# An Antibody Fv Against a Bacterial Thioredoxin-like Domain

An aspartate in an N-terminal helix of the target lay within hydrogen-bonding reach of three consecutive residues of the antibody's third heavy-chain loop. The target was a bacterial spermatogenesis-associated protein 20-like TRX domain-containing protein, and the binder was an antibody Fv. All structures and binding outcomes here were computed predictions, and none was measured in an assay.

Target sequence: MKIPNQLADSRSPYLLQHADNPVDWKTWSEPAFDEARDLDVPIFLSIGYSTCHWCHVMAHESFENEKIAAEMNDRFVNIKVDLEERPDVDRIYMAYVQSLTGSGGWPMSVWLTPDRKPFYGGTYFPLTTVAGG

Starting Fv: VH: EVQLQESGPSLVKPSQTLSLTCSVTGDSITNGAWSWIRKFPGNKLEYMGYISYSGTTYYHPSLKSRISITRDTSKNQHYLQLSSVTTEDTATYYCANFSLEYWGEGTLVTVSA VL: DIVLTQSPATLSVTPGDSVSLSCRASQSVITDLHWYQQKSHESPRLLIKYAKYLESGIPSRFSGSGSGTDFTLSINSVETEDFGMYFCQQSRSRLLTFGGGTKLEIK

Predicted structure:
């Protein structure tokens, strides 16, 4: 049964494309951070944009996969960001990924503490094993 | 600003199909998911279901055999149909966005012989 | 189904009083609990989302607190326009449910 996640109210074409993912995507918001704190789990942050080819490939491989999504929903608060809506968020975490890996790009995957401090990340990831912190 | 307006008959006979229209202005209905809610006499609210931006639907389990939510993107409208109604379906019917942040004005539908 | 139980069913107050309305969930909703006001002949109006975040345009005399199963809507110094019905609603389950409501009425 397909049940939309929180992105179903978004005005972003990119976020709407992921509203039917089995991943329980939330927006970049204080309530999402509160949930991560209350559950004491990391945040998985995914950043992309609507015409990003590799963002759609990653969604097909990982975020549309029921088994991967169930693991992600169990272990993380999952937040999806459209860089066109939040270039400020994109800039902060792209700087981290560049410092960590020596390169940047999209899709970007970053794992955060509930206080939004990054501790792992990269660009394109096949999420066959969900990393956590 | 997104605005929603319900329309349809205010009186429906038992065993007939209740049909309502939600007209949306200020946004395209392909930019989100849209919900139907009803409020019974006695102030009981019931979430009825939604239609997603892609056209997929979710229905309250107790209504699943009788409810249909559809849309016409060219008219920017979505529709509620509830079949085989009884007097217990008398309620004020609302449309709203998925997260129930924006509500229509509501329309009272009375089911009476 | 997640059942939300609101208490009291009716609360009679004089303008200027401060009040608290309770909403209790049958299982944890974490912070996915929202509060609505509905005045006679009006549609529900979202007051507070995610337990404590006040919607834009809602007076600061409204506040929310709680997490898990126990939630409170507080109104500091009730004004005459505040009388009406108040509902809680959870979004933790995708089958959204509402509380039975609390009627706030003039004493």
């Amino acid at each position: 049964m397909k049940i939309p996640n929180q992105l179903a109210d978004s005005r972003s074409p990119y976020l709407l494309q992921h509203a039917d993912n089995p991943v329980d995507w939330k927006t970049w918001s204080e309530p999402a951070f509160d949930e991560a704190r209350d559950l004491d789990v990391p945040i998985f942050l995914s950043i992309g944009y609507s015409t990003c080819h590799w963002c759609h490939v990653m969604a097909h491989e990982s975020f549309e996969n029921e088994k991967i999504a169930a693991e992600m929903n169990d272990r993380f608060v999952n937040i999806k960001v459209d860089l066109e809506e939040r270039p400020d968020v994109d800039r902060i975490y792209m700087a981290y990924v560049q410092s960590l890996t020596g390169s940047g790009g999209w899709p970007m995957s970053v794992w955060l503490t509930p206080d939004r401090k990054p501790f792992y990340g990269g660009t394109y990831f096949p999420l066959t094993t969900v990393a956590g912190g | 600003e997104v605005q929603l307006q319900e329309s349809g008959p205010s009186l429906v006979k038992p065993s007939q199909t209740l049909s309502l229209t939600c007209s949306v202005t200020g946004d395209s209905i392909t930019n989100g998911a849209w919900s139907w809610i009803r409020k019974f006499p006695g102030n009981k609210l019931e979430y009825m279901g939604y239609i997603s931006y892609s056209g997929t639907t979710y229905y309250h389990p107790s209504l699943k055999s009788r409810i249909s939510i559809t849309r016409d993107t060219s008219k920017n409208q979505h529709y509620l149909q509830l079949s085989s109604v009884t007097t217990e379906d008398t309620a004020t019917y609302y449309c709203a966005n998925f997260s129930l942040e924006y509500w229509g004005e509501g329309t009272l539908v009375t089911v009476s012989a | 189904d997640i059942v939300l139980t609101q208490s009291p069913a009716t609360l009679s107050v004089t303008p200027g009083d401060s009040v608290s309305l309770s909403c209790r969930a049958s299982q944890s909703v974490i912070t996915d609990l929202h509060w609505y006001q509905q005045k006679s002949h009006e549609s529900p109006r979202l007051l507070i989302k995610y337990a404590k975040y006040l919607e834009s345009g809602i007076p600061s005399r409204f506040s929310g607190s709680g997490s898990g199963t126990d939630f409170t809507l507080s109104i500091n110094s009730v004004e005459t326009e505040d009388f009406g019905m108040y509902f809680c609603q959870q979004s933790r389950s995708r089958l959204l449910t509402f509380g039975g409501g609390t009627k706030l009425e003039i004493k």

Binder residues are marked HC (heavy chain) or LC (light chain) and numbered sequentially along each chain. In the starting model, HC N97, F98 and S99 converged on that aspartate, target D9. HC Y53 and S54 met target L16 and D20, while the LC lay along the target's acidic helical stretch from E30 to L39. This design was the first lead.

## 1. LC T31R and LC R94K

LC T31, in CDR-L1, only grazed target P31 and D38. LC R94, in CDR-L3, lay against target I3, hydrogen-bonded to its backbone and formed a salt bridge with target D24.

The two substitutions were expected to raise affinity, and the mutant became the current lead. LC R31 packed against target D38 and formed a salt bridge with it, whereas LC K94 kept only the packing on target I3. A long, positive side chain reaching the acidic helix probably outweighed the lost bonds, although neither substitution was tested alone.

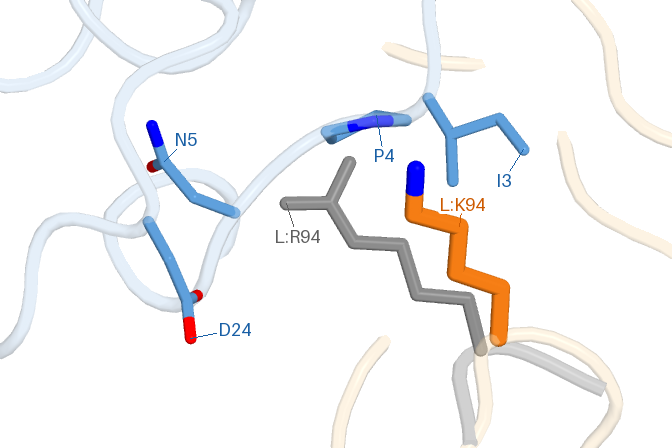
LC R94K beside target I3, P4, N5 and D24, with the old side chain in gray, the new one in orange and target residues in blue. In every panel, a dashed line is a polar contact in that particular model; only those that persist from model to model count as bonds in the text.

## 2. HC N97V and LC Y53R

HC N97 made light contact with target D9 in the current lead. LC Y53, in CDR-L2, rested on target E30 and P31 and hydrogen-bonded to D34.

Predicted binding was judged far worse, and the mutant was set aside. It had no reliable modelled pose. Valine could offer no side-chain hydrogen bond to an aspartate, and arginine lacked a ring to lay against proline, so either might have been responsible.

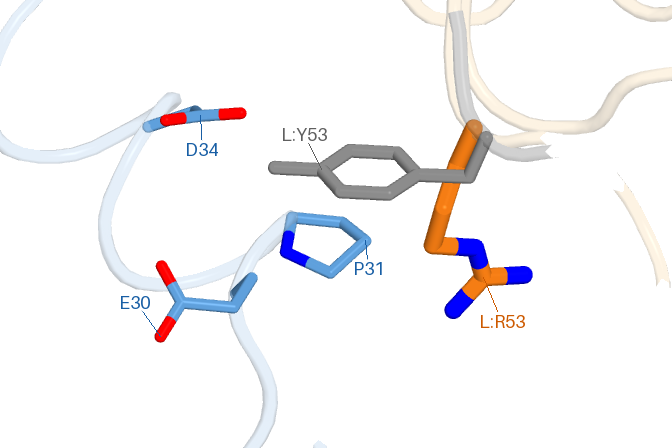
LC Y53R, overlaid on the earlier design's pose, near target E30, P31 and D34.

## 3. HC S99Y and LC I30R

HC S99 hydrogen-bonded to target D9 through both backbone and side chain. LC I30 made a hydrophobic contact with target L39.

This mutant was predicted to bind far less tightly than the current lead, which was retained. The complex could not be modelled with confidence. Tyrosine may have been too bulky beside target D9, or arginine too polar beside target L39, despite the acidic residues nearby.

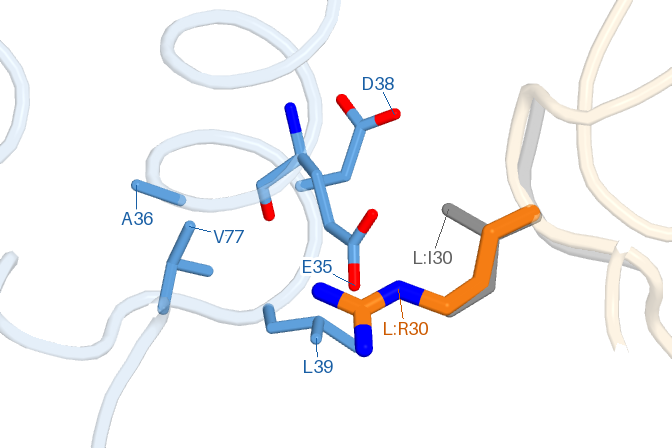
LC I30R, overlaid on the earlier design's pose, near target E35, A36, D38, L39 and V77.

## 4. LC I30T, LC R31Q, LC L54R and LC K94R

LC I30 touched target L39, LC R31 was paired with target D38, and LC K94 lay against target I3. LC L54 had no consistent target contact.

Together, these substitutions severely hurt predicted binding and were discarded. No dependable pose emerged. Threonine offered less hydrophobic surface and glutamine could not form a salt bridge, which plausibly weakened CDR-L1, but the four effects could not be separated.

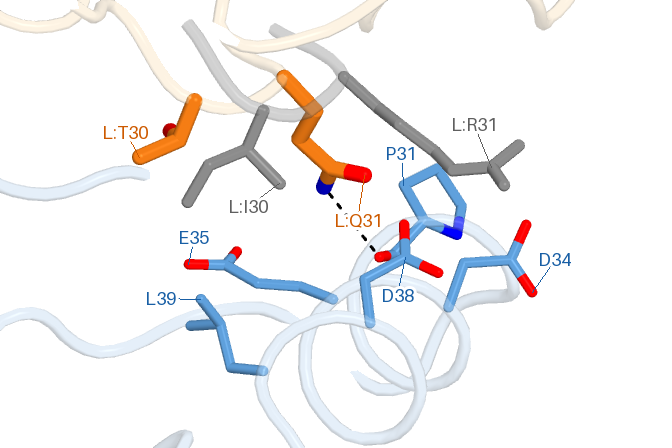
LC R31Q and LC I30T near target P31, D34, E35, D38 and L39.

## 5. HC N97H, LC I30M, LC D32R and LC Y53K

HC N97 brushed target D9, LC I30 met target L39, and LC D32 sat near the like-charged target E35. LC Y53 covered target E30 and P31 and bonded to D34.

With these substitutions, computed affinity fell sharply, so the current lead stood. The mutant's placement was uncertain. Reversing the charge at LC 32 looked favorable on electrostatic grounds, but any benefit may have been overwhelmed by losing the LC Y53 ring or by the other changes.

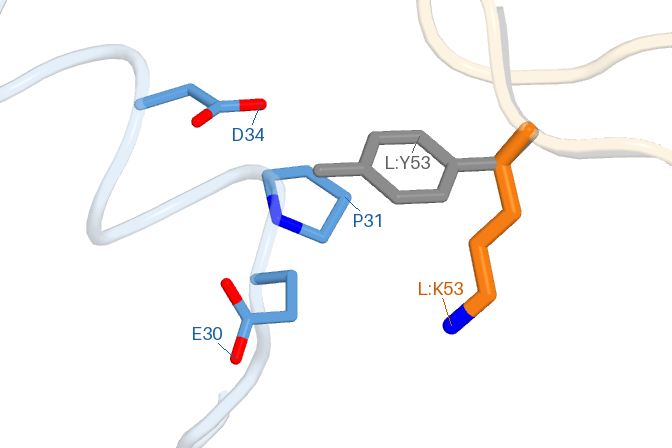
LC Y53K, overlaid on the earlier design's pose, near target E30, P31 and D34.

## 6. HC N31S and LC R31K

HC N31, in CDR-H1, lightly touched target S10 and L16. LC R31 packed against target D38 and formed a salt bridge with it.

The pair was expected to lower affinity and was not kept. HC S31 remained peripheral, grazing target S10, R11 and L16, while HC D27 gained contact with target R11. LC K31 still packed on target D38 and bridged to both D34 and D38. These contacts did not explain the decline.

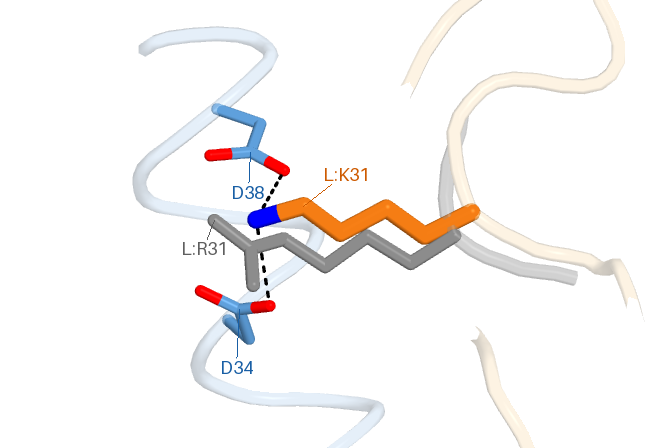
LC R31K near target D34 and D38.

## 7. HC Y50R

HC Y50, in CDR-H2, rested against target P4 in the N-terminal loop.

The mutant's computed binding was judged far worse, and the tyrosine stayed. No pose could be assigned confidently. The likely difficulty was a positive charge placed against a nonpolar proline, in a segment that already carried the positive target K2.

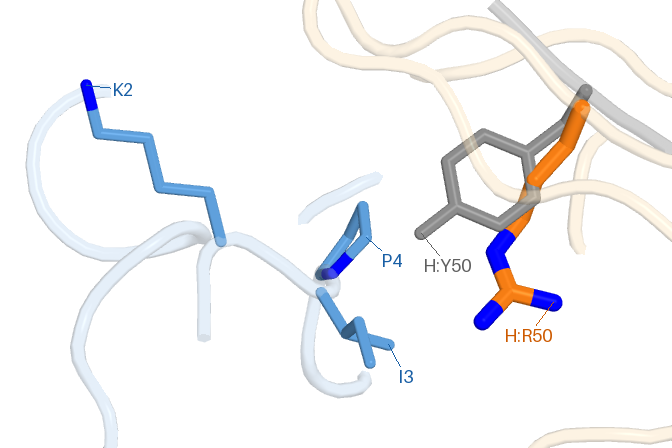
HC Y50R near target K2, I3 and P4.

## 8. LC I30L

LC I30 packed against target L39, at the end of the acidic helix.

This mutant was predicted to bind more tightly and became the current lead. LC L30 kept target L39 and also reached E35. Elsewhere, HC D27 gained packing with target R11, and LC R31 lost its packing, though not its salt bridge, with target D38. Leucine branches farther from the backbone than isoleucine, which probably fitted the helix surface better while preserving hydrophobicity.

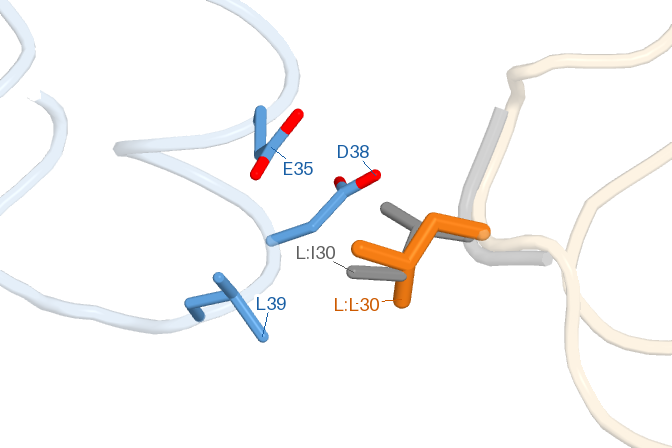
LC I30L near target E35, D38 and L39.

## 9. LC R31K

In the current lead, LC R31 lay against target D34 and formed salt bridges with D34 and D38.

Lysine alone greatly hurt predicted binding, so arginine was retained. LC K31 kept both salt bridges and packed on target D38. However, LC Y53 lost its hydrogen bond to target D34, and HC D27 lost its packing with target R11. Positive charge was apparently insufficient: arginine's broad, flat guanidinium group may have supported a better arrangement around the aspartates. That preference could also account for mutant 6.

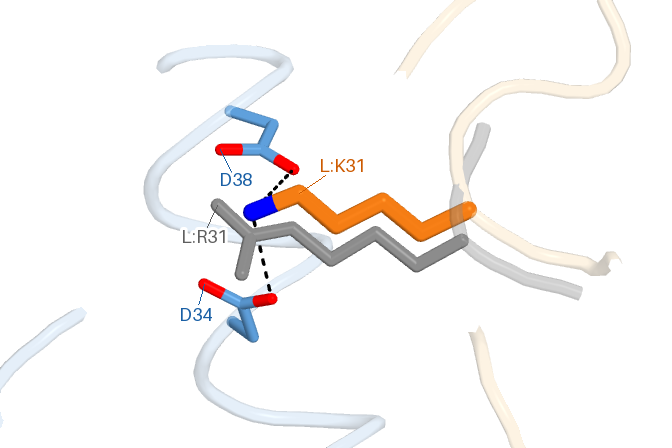
LC R31K beside target D34 and D38.

## 10. HC A33S, HC Y50L, LC S91D and LC K94R

HC A33 packed on target A8 and shared a backbone hydrogen bond with it. HC Y50 touched target P4 and LC K94 touched target I3, while LC S91 made no persistent contact.

With all four substitutions, predicted affinity rose, and this mutant became the current lead. HC L50 and LC R94 preserved their predecessors' packing, and HC Y58 gained contact with target P4. HC S33 only skimmed target A8, and LC D91 had no stable contact. HC F98 lost its backbone bond to target D9, which now had the like-charged HC E101 nearby.

These mixed changes did not clearly explain the gain. Unlike arginine, however, leucine kept HC 50 nonpolar, which presumably suited the proline.

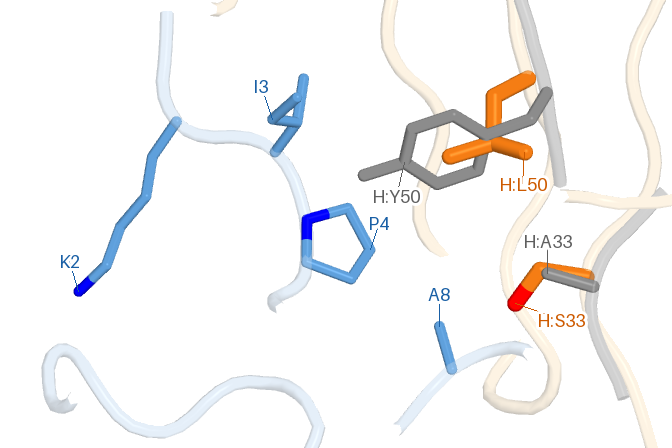
HC Y50L and HC A33S near target K2, I3, P4 and A8.

## 11. HC D27Y, HC W34L and LC S93T

HC D27 packed against target R11 and formed a salt bridge with it. HC W34 had no regular target contact, and LC S93 just reached target I3.

The set was expected to raise affinity and was carried forward into the current lead. Neither HC Y27 nor HC L34 held a target contact, and LC T93 grazed target K2. LC R94 came near the like-charged target K2, while HC Y58 lost its packing on target I3 and P4. The contacts offered no explanation, though the salt bridge to target R11 was evidently dispensable here.

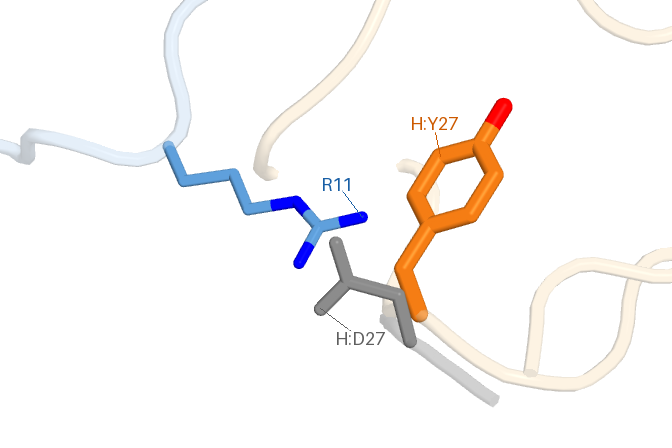
HC D27Y near target R11.

## 12. HC S33A, LC L30I, LC Y53F and LC T93S

HC S33 and LC T93 lightly touched target A8 and K2, respectively. LC L30 covered target E35 and L39, and LC Y53 lay on target E30 and P31 with its hydroxyl bonded to D34.

Modelled binding was judged far worse, and the mutant was dropped. LC F53 kept the ring contacts but lost the hydrogen bond, and LC I30 touched only target L39. HC A33 still grazed target A8, LC S93 and R94 left target K2, and HC Y58 regained target I3 and P4. Reversing the favorable substitution of mutant 8 probably contributed, and the missing hydroxyl may have added to the cost.

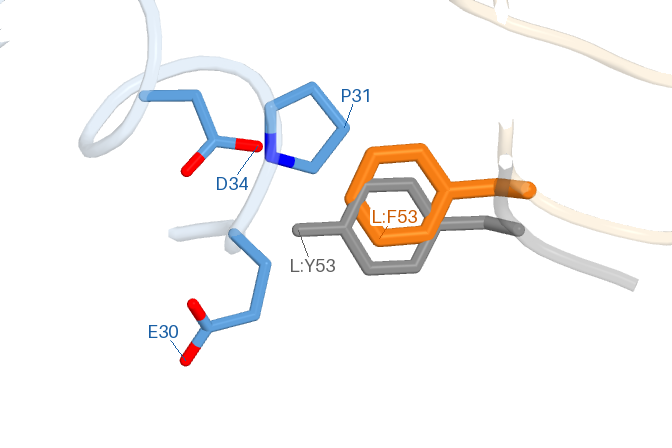
LC Y53F near target E30, P31 and D34.

## 13. HC S99T and LC Y50H

HC S99 hydrogen-bonded to target D9. LC Y50, in CDR-L2, packed against target P31.

The mutant was predicted to bind much less tightly, leaving the current lead unchanged. HC T99 kept the hydrogen bond and added packing on target D9, LC H50 still touched target P31, and HC Y58 regained target I3 and P4. The contacts did not account for so large a loss. Threonine's extra methyl group might have crowded the aspartate, or histidine might have covered the proline less well.

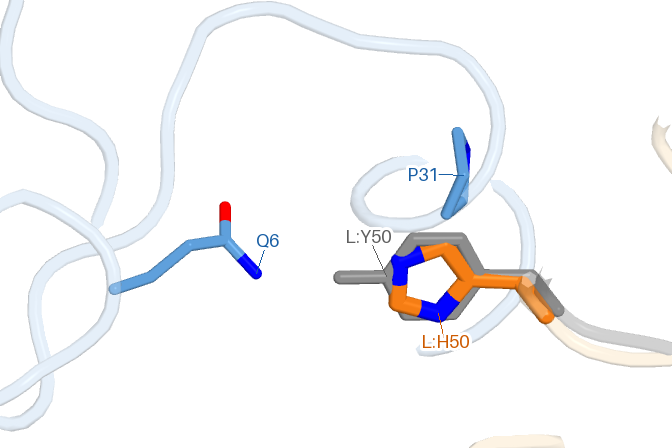
LC Y50H near target Q6 and P31.

## 14. HC S33G and LC D32E

HC S33 made slight contact with target A8, and LC D32 lay close to target E35.

These substitutions badly hurt predicted binding and were not adopted. The model found no trustworthy pose. Glycine may have loosened CDR-H1, or the longer glutamate may have pushed its negative charge closer to target E35.

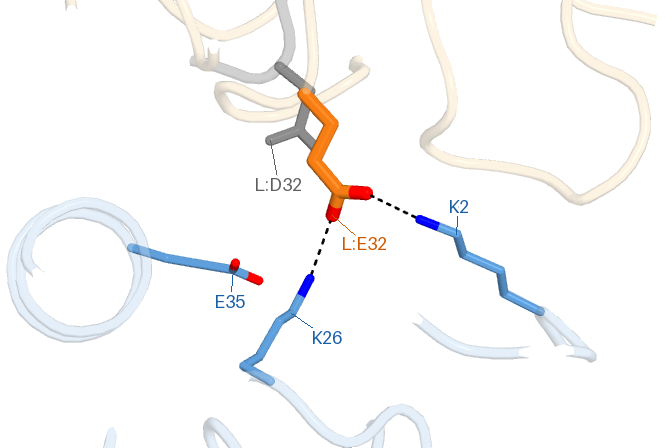
LC D32E near target K2, K26 and E35.

## The resulting design

Mutant 11 was the best design overall, with a confidently modelled interface and far better predicted binding than the starting Fv. It carried HC D27Y, A33S, W34L and Y50L, with LC I30L, T31R, S91D and S93T. LC 94 had returned to arginine.

Final Fv: VH: EVQLQESGPSLVKPSQTLSLTCSVTGYSITNGSLSWIRKFPGNKLEYMGLISYSGTTYYHPSLKSRISITRDTSKNQHYLQLSSVTTEDTATYYCANFSLEYWGEGTLVTVSA VL: DIVLTQSPATLSVTPGDSVSLSCRASQSVLRDLHWYQQKSHESPRLLIKYAKYLESGIPSRFSGSGSGTDFTLSINSVETEDFGMYFCQQDRTRLLTFGGGTKLEIK

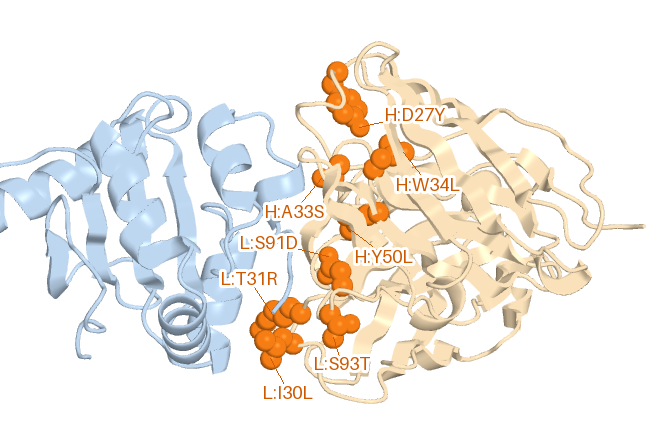
The whole final complex, with the target in pale blue, the binder in pale orange and side chains that differ from the start as orange spheres.

## What the predictions favored

Along the target's acidic helix, the predictions favored leucine at LC 30 against E35 and L39, and arginine at LC 31 against D34 and D38. Single substitutions supported both choices, over isoleucine and lysine respectively. LC Y50 and Y53 supplied rings against target P31, with the LC Y53 hydroxyl bonded to target D34, and LC R92 paired with target E35.

At target D9, the favored designs kept small hydrogen-bonding side chains at HC N97 and S99, while HC F98 packed across target P4, N5, Q6, A8 and D9. Target P4 accepted an uncharged packing partner at HC 50, either tyrosine or leucine. HC Y53 and S54, never varied, held target L16 and D20, and in the final model LC D91 made a backbone hydrogen bond with target K2.

The clearest choices to avoid were arginine at HC 50 and lysine at LC 31. Every mutant that replaced HC N97, HC S99, LC D32, LC Y50 or LC Y53 was also predicted to bind far worse, although each carried other substitutions. Overall, the predictions favored side chains of the right shape, and adding positive charge near this acidic surface was not enough by itself.